# A minibinder against a bacterial ACT domain protein

The surface that the binder covers on this bacterial ACT domain protein takes in several β-strands and the helices and loops beside them. It presents a mixture of aromatic, aliphatic, polar and acidic side chains.

Target sequence: MALRGGTDLQELLASMEASVSEESFVFCCFPNGSIEALAEHHPLGLFWENEGLTAILSLESAGRAGVETEPSFRRISLAVHSSLEAVGLTAAISSALAEAGISANVVAAFYHDHIFVQDEKAELALDTLQALSRSAKLTLK

Starting binder, 80 residues: DAVELLAAYYDEDEREFVFILRQGDETETLRMDYEEVDAFMRKGSIQFGPNVEARPMLLWDEETDSWGFALSIRFLDDDR

Backbone model:
């Protein structure tokens, strides 16, 4: 099942349902970390950067791990099923958020996209994505 | 045919990540221990278009209560 095509993006935008997490998260980089060691903190995510292994931790996990809990982020999750279309959908979302003055960390999973924005901008980010979806719905008509 | 992830989980008894993948009519099971996943994730990034870089990552899937793979997406600044 391939999702490549011009109209596929507009349909994904129109049908995406964004929800914002109740829980906040931090991104913390461990220069000497390993996946096995950091898994003990039950991170939401793990990825390598040039500076080390970065973990996405809930505030509770961050507290137990003794790491800084600011800045903190809320997770916005998209309910659409996306695969290779994730790059196009991700680009559209990032552009809309940037126009609204919102910096976002984007995670494209196999089934769903997730967007992390600072706590204080989560409501504006959700509003921005809902507006983008409404605009896409009008374009499909 | 695109590769579709059918299932992803962590097998506690074997201490392995298990991925069940489908491409067309074929289904494959891939097993990787922590060291293999670490080595895979360190190998680098994928460039999409002129300004987008992606890095592989592990992401916790709350629906399956297990690990899955995802891409951390970074938008690159132009002309640096």
């Amino acid at each position: 099942m391939a999702l490549r095509g011009g109209t596929d993006l507009q349909e994904l935008l129109a049908s995406m349902e964004a929800s914002v997490s109740e829980e906040s998260f931090v991104f913390c980089c461990f220069p000497n970390g390993s996946i096995e060691a950091l898994a003990e903190h039950h991170p939401l995510g793990l990825f390598w950067e040039n500076e080390g292994l970065t973990a996405i931790l809930s505030l509770e996990s961050a507290g137990r791990a003794g790491v800084e809990t600011e800045p903190s982020f809320r997770r916005i999750s998209l309910a659409v099923h996306s695969s290779l279309e994730a790059v196009g959908l991700t680009a559209a979302i990032s552009s809309a958020l940037a126009e609204a003055g919102i910096s976002a960390n984007v995670v494209a999973a196999f089934y769903h996209d997730h967007i992390f924005v600072q706590d204080e901008k989560a409501e504006l980010a959700l509003d921005t994505l809902q507006a983008l979806s409404r605009s896409a719905k009008l374009t499909l008509k | 045919d695109a590769v579709e992830l059918l299932a992803a989980y962590y097998d506690e008894d074997e201490r392995e990540f298990v991925f069940i993948l489908r491409q067309g009519d074929e289904t494959e099971t891939l097993r990787m221990d922590y060291e293999e996943v670490d080595a895979f994730m360190r190998k680098g990034s994928i460039q999409f278009g002129p300004n987008v870089e992606a890095r592989p990552m592990l992401l916790w899937d709350e629906e399956t209560d297990s690990w899955g793979f995802a891409l951390s997406i970074r938008f690159l600044d132009d002309d640096r």

All structures and outcomes here are computed rather than measured, so real binding may differ. Each round mutates the parent, the best design so far, and is judged against it. Mutations always refer to the binder.

## Round 1: E28S, R42K, S72K

With E28S, R42K and S72K, the design ranks better than the start, which has no reliable placement on the target. Lys42, in the binder's helix, lies against target Trp48. Lys72, on strand 6, rests on target Phe47 and hydrogen-bonds to target Asn105. Lysine plausibly suits both sites because its long hydrocarbon stem can cover an aromatic ring. Binder Ser28 makes no lasting contact. The three share the credit and are carried forward.

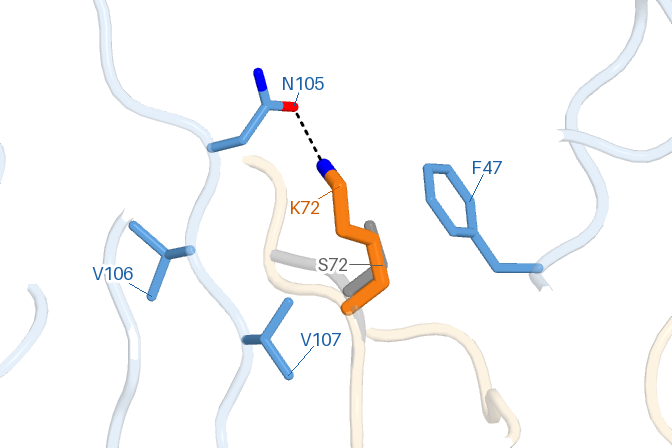
S72K beside target Phe47 and Asn105, with the old side chain gray, the new one orange and target residues blue. Throughout, dashed lines are the polar contacts of just the one model drawn; the text goes by what most predictions agree on, which may be fewer bonds.

## Round 2: L58H, E62K, F75L

L58H, E62K and F75L give what is expected to be a far weaker binder, and it can no longer be placed with confidence. In the parent, Leu58 on strand 5 contacts target Ile35 and Leu46 and pairs with the latter's backbone, while Phe75 covers target Thr90, Ala91 and Ser94. Binder Glu62 has no steady partner. A polar histidine between two aliphatic residues is a likely liability, though losing the phenyl ring may also matter. The parent stays.

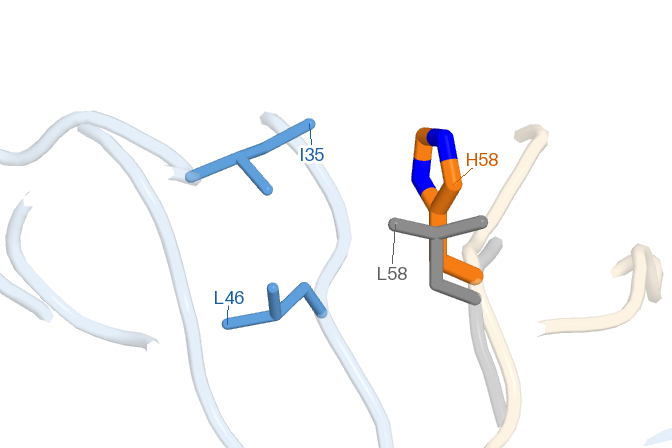
L58H with target Ile35 and Leu46.

## Round 3: R15N, R55L, M57F

Predicted affinity decreases sharply with R15N, R55L and M57F, which leave no dependable binding pose and are dropped. The parent's Arg15 forms a salt bridge with target Glu36 that neutral asparagine cannot reproduce. Its Met57 fits against target Gly45, Phe47 and Val107, where a rigid ring may be harder to accommodate than a flexible chain. Binder Arg55 only grazes target Trp48.

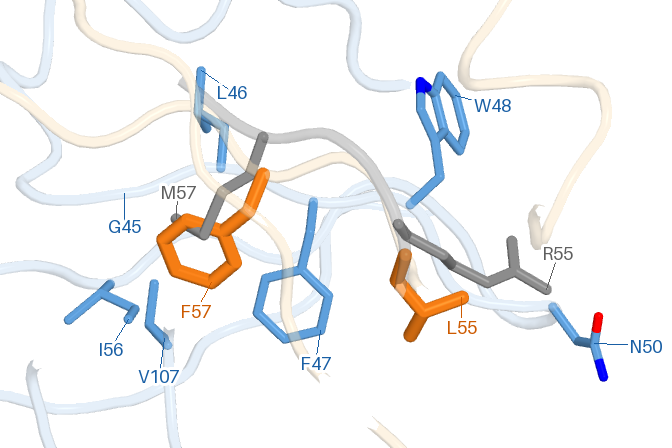
M57F and R55L near target Gly45, Phe47, Trp48 and Val107.

## Round 4: E12K, T64R

The pair E12K and T64R comes out ahead in the prediction and joins the parent. Neither loop position holds a steady target contact before or after, although binder Asp38 gains packing against target Ser34. The binder becomes more positive, but the contacts offer no direct explanation for the gain.

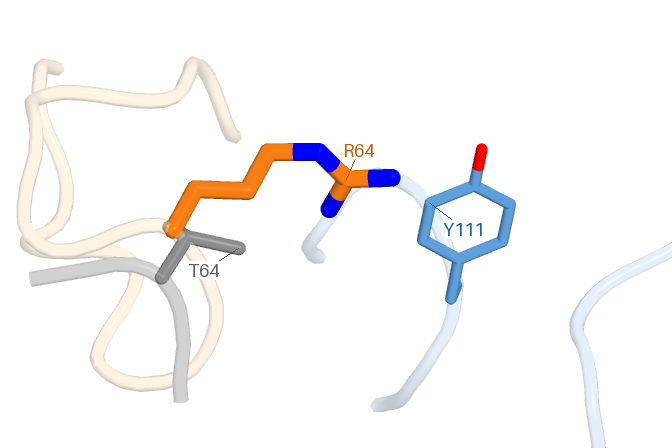
T64R and target Tyr111.

## Round 5: L5M, D38P, F75L

The design with L5M, D38P and F75L is inferior by the score and is set aside. In the parent's helix, Asp38 contacts target Ser34, Ile35 and Trp48, hydrogen-bonding to the last two. Proline, which has no polar side chain and can strain a helix, retains only the packing on Trp48. Binder Leu75 touches target Ala91 and Ser94 where phenylalanine touches Thr90 and Ser94, and Met5 loses a faint contact with target Phe110. The missing hydrogen bonds are one plausible cause.

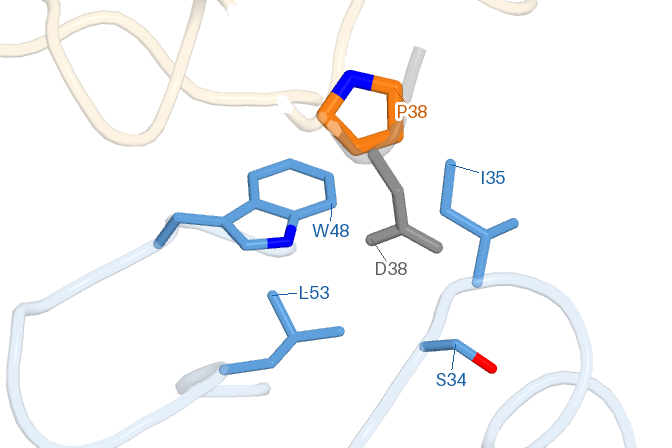
D38P alongside target Ser34, Ile35 and Trp48.

## Round 6: L58F, K72L, I73L

Together, L58F, K72L and I73L rank worse, so the parent stands. Binder Phe58 keeps the backbone bond to target Leu46 but stops packing against it, suggesting that shape matters here as well as hydrophobicity. Binder Leu72 stays on target Phe47 without bonding to Asn105, and binder Asp38 loses some of its hydrogen bonding. On strand 6, Leu73 adds a contact with target Thr90, but any benefit is outweighed.

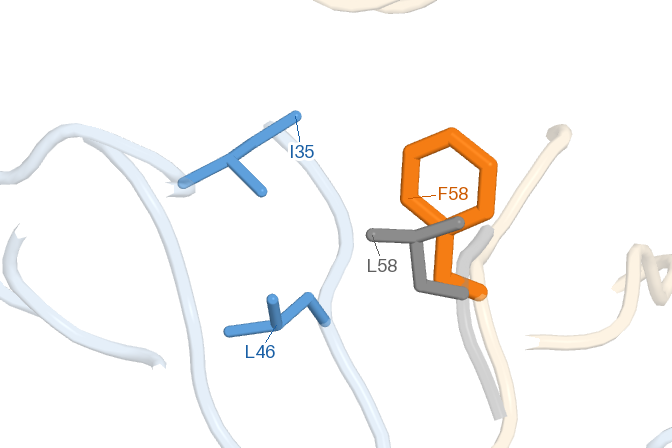
L58F next to target Ile35 and Leu46.

## Round 7: A7D, D38E, I73L

Predicted affinity increases with A7D, D38E and I73L, and all three are kept. Binder Leu73 again reaches target Thr90 while preserving contacts with Val106 and Ala108, so branching farther from the backbone may fit this spot better. Binder Glu38 retains aspartate's packing and its bond to the backbone of target Ile35, but gives up the hydrogen bonds to Trp48. Position 7 still only brushes target Phe110. Elsewhere, binder Phe48 and Arg55 gain contacts with target Val87 and Phe47, respectively.

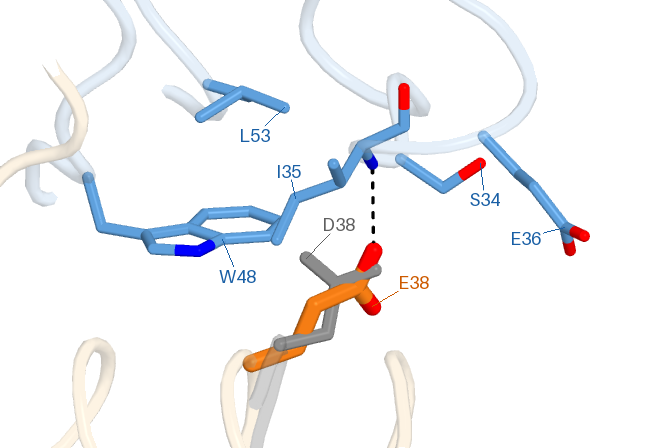
D38E with target Ser34, Ile35 and Trp48.

## Round 8: E38D, K42R, F48V

E38D, K42R and F48V leave the ranking about the same and are not adopted. Binder Asp38 recovers a hydrogen bond to target Trp48, and Arg42 lies on that ring as lysine does. On strand 4, the smaller Val48 loses touch with target Val87. These differences may be minor or may cancel.

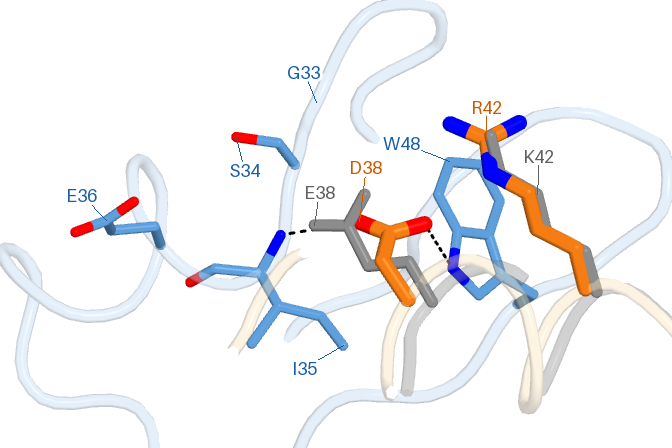
E38D and K42R near target Ile35 and Trp48.

## Round 9: E4R, V37M, D79N

With E4R, V37M and D79N, the design is expected to be a much stronger binder and becomes the parent. Arg4, on strand 1, just reaches target Glu85, whereas the old glutamate has no steady contact. Binder position 37 skims target Ile35 before and after, and position 79 remains unengaged. Reversing a charge near an acidic residue may help, but such light contacts do not account for the size of the gain.

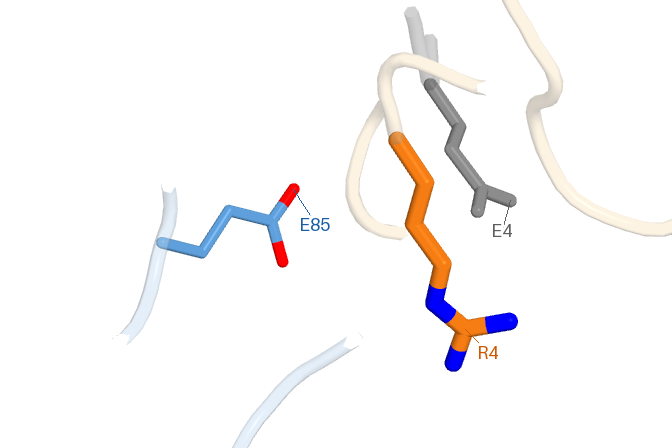
E4R and target Glu85.

## Round 10: G49A, E63D

Predicted affinity is essentially unchanged by G49A and E63D, and the parent is retained. Both lie in binder loops. The new methyl group of Ala49 makes only glancing contact with target Val87, and neither acid at position 63 engages the target steadily.

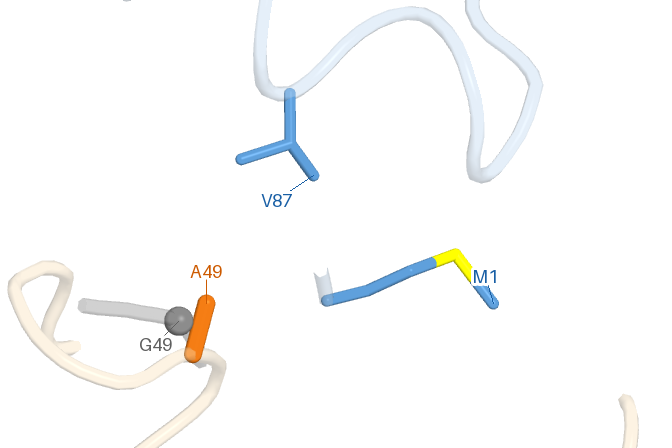
G49A with target Met1 and Val87.

## Round 11: F48V, G49A, K72H

The combination F48V, G49A and K72H comes out about level in the prediction and is not kept. Binder His72 reproduces lysine's packing on target Phe47 and its hydrogen bond to Asn105, consistent with a ring that is both aromatic and polar. Binder Val48 only grazes target Val87, where phenylalanine covers Leu84 and Val87, and binder Ala49 has no steady partner. A large side chain at binder position 48 appears dispensable.

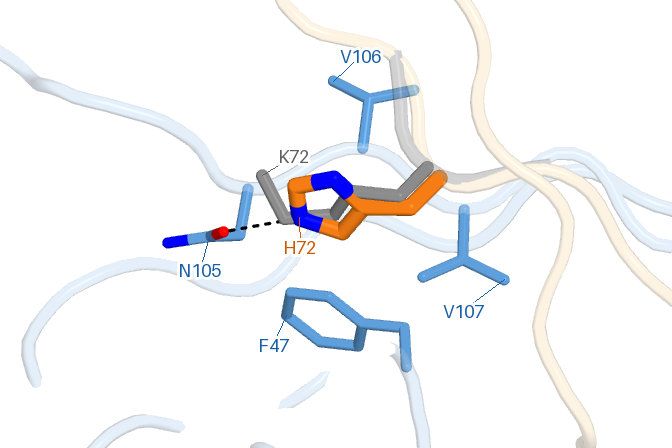
K72H beside target Phe47 and Asn105.

## Round 12: A39D, A54G

A39D and A54G make the design superior by the score, and both are carried forward. Neither position, in the helix and strand 5 respectively, has a steady target contact before or after. Elsewhere, binder Phe17, Met41 and Leu59 gain packing on target Ile35, Leu46 and Val107, in that order. Binder Arg55 loses a hydrogen bond to the backbone of target Trp48, and binder Met57 leaves target Gly45. The effect may be indirect, through a shift in how the binder sits.

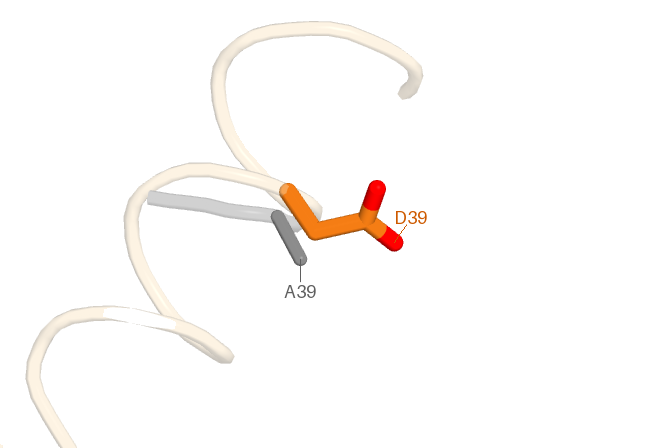
A39D, with no target residue near enough to be drawn.

## Round 13: Y34R, A70W

The design carrying Y34R and A70W ranks far worse, has no reliable placement and is discarded. The parent's Tyr34 lies over target Ile35 and Glu36, and its Ala70 meets target Ala109. Tryptophan probably cannot fit where two alanines meet, and arginine may be a poor substitute for tyrosine's flat ring. Either change could be responsible.

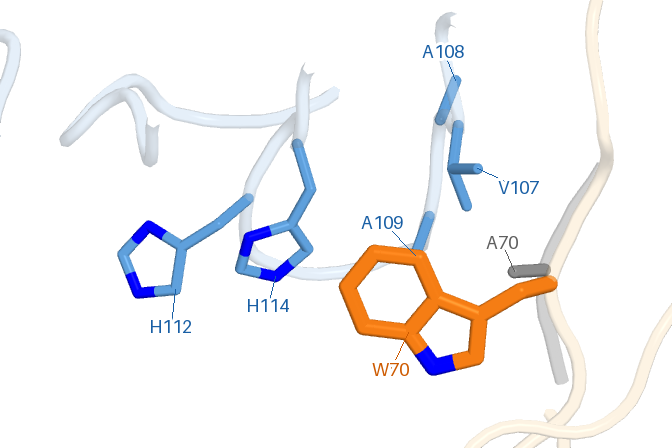
A70W near target Val107, Ala109 and His114.

## Round 14: M41E, K42M, K72L

M41E, K42M and K72L come out far behind in the prediction, and the parent stays. Binder Met41 contacts target Leu46 and Trp48, but glutamate keeps only Trp48. Binder Met42 loses lysine's contact with that ring, and binder Glu38 releases target Ser34 and Ile35. Binder Leu72 again lacks the bond to target Asn105. The losses cluster on the binder's helix, suggesting that a charge at position 41, the change at 42, or both unseat it.

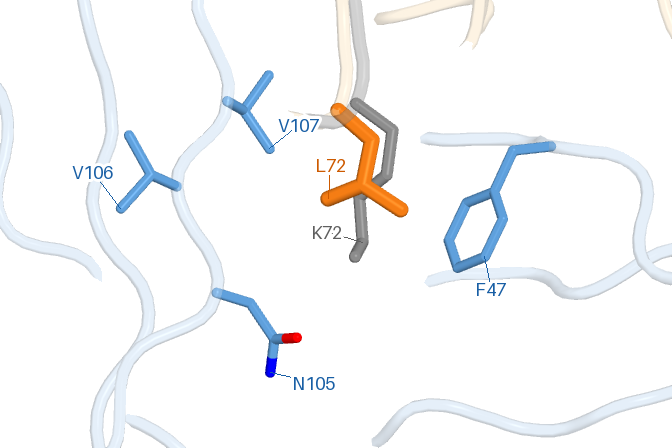
K72L with target Phe47 and Asn105.

## Round 15: F48V, S66N, K72L

With F48V, S66N and K72L, the design ranks about even with the parent and does not replace it. Binder Val48 maintains contact with target Val87, and position 66 remains unengaged. Binder Leu72 keeps target Phe47 without the Asn105 bond, while binder Glu62 gains a salt bridge to target Arg75. Compensation is possible, but the result points toward the helix mutations as the main problem in round 14.

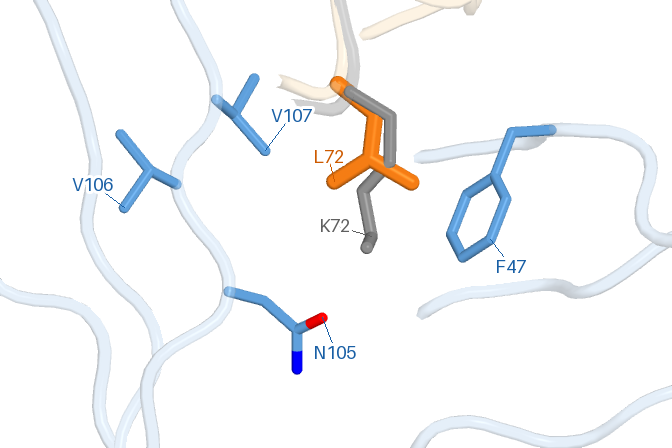
K72L alongside target Phe47, Asn105 and Val107.

## Round 16: E38D, F69Y, F75I

E38D, F69Y and F75I are expected to yield a weaker binder and are not kept. The parent's Phe75 covers target Thr90, Ala91, Ser94 and Val106, whereas isoleucine only skims the first three. Binder Tyr69 remains marginal, losing a faint contact with target Leu84, and binder Asp38 adds a hydrogen bond to target Trp48. Since E38D is tolerated in round 8, the lost ring at position 75 is the likeliest cause.

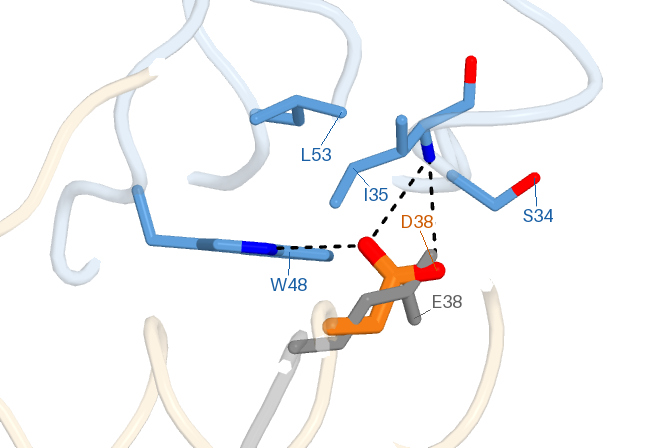
E38D beside target Ser34, Ile35 and Trp48.

## The resulting design

The best design overall is that of round 12, which ranks far better than the start and has a confidently predicted interface. It combines the mutations of rounds 1, 4, 7, 9 and 12.

Final sequence: DAVRLLDAYYDKDEREFVFILRQGDETSTLRMDYEEMEDFMKKGSIQFGPNVEGRPMLLWDEERDSWGFALKLRFLDDNR

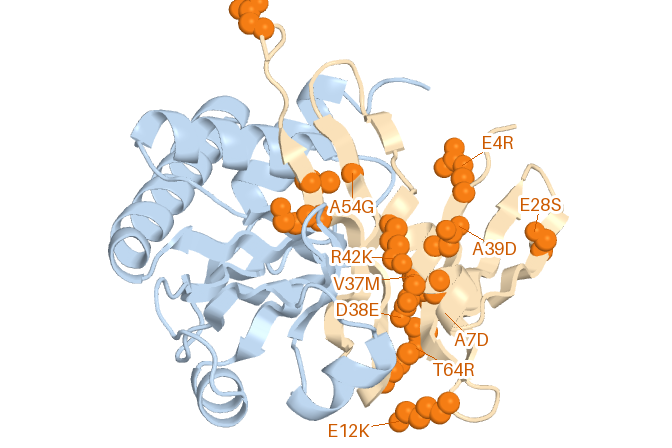
The whole final complex, with the target pale blue, the binder pale orange and side chains that differ from the start as orange spheres.

## What this target wants from a binder

The predictions favor backbone pairing supported by closely fitted hydrophobic side chains. Binder Leu58 and Trp60 pair with target Leu46 and Leu44, and binder Leu71 and Leu73 with target Ala108 and Val106. Along these binder strands, the favored residues are flexible methionine at 57, leucine at 58 and 73, small alanine at 70 and phenylalanine at 75. Every design that replaces Leu58 or Phe75 ranks worse, although no mutation is tested alone.

In the binder's helix, the predictions favor tyrosine at 34, an acid at 38 that bonds to the backbone of target Ile35, and methionine at 41 with lysine or arginine at 42 against target Trp48. Positive side chains also suit the target's acids: in the final model, binder Arg4 and Arg15 form salt bridges with target Glu85 and Glu36.

Binder positions 48 and 72 appear more forgiving. Valine is tolerated at 48, and lysine, histidine and leucine at 72 all cover target Phe47. The changes to avoid, on these predictions, are polar or charged residues at 41 and 58, bulky rings at 57, 58 and 70, proline at 38, a smaller side chain at 75, and loss of the binder's Arg15 or Tyr34.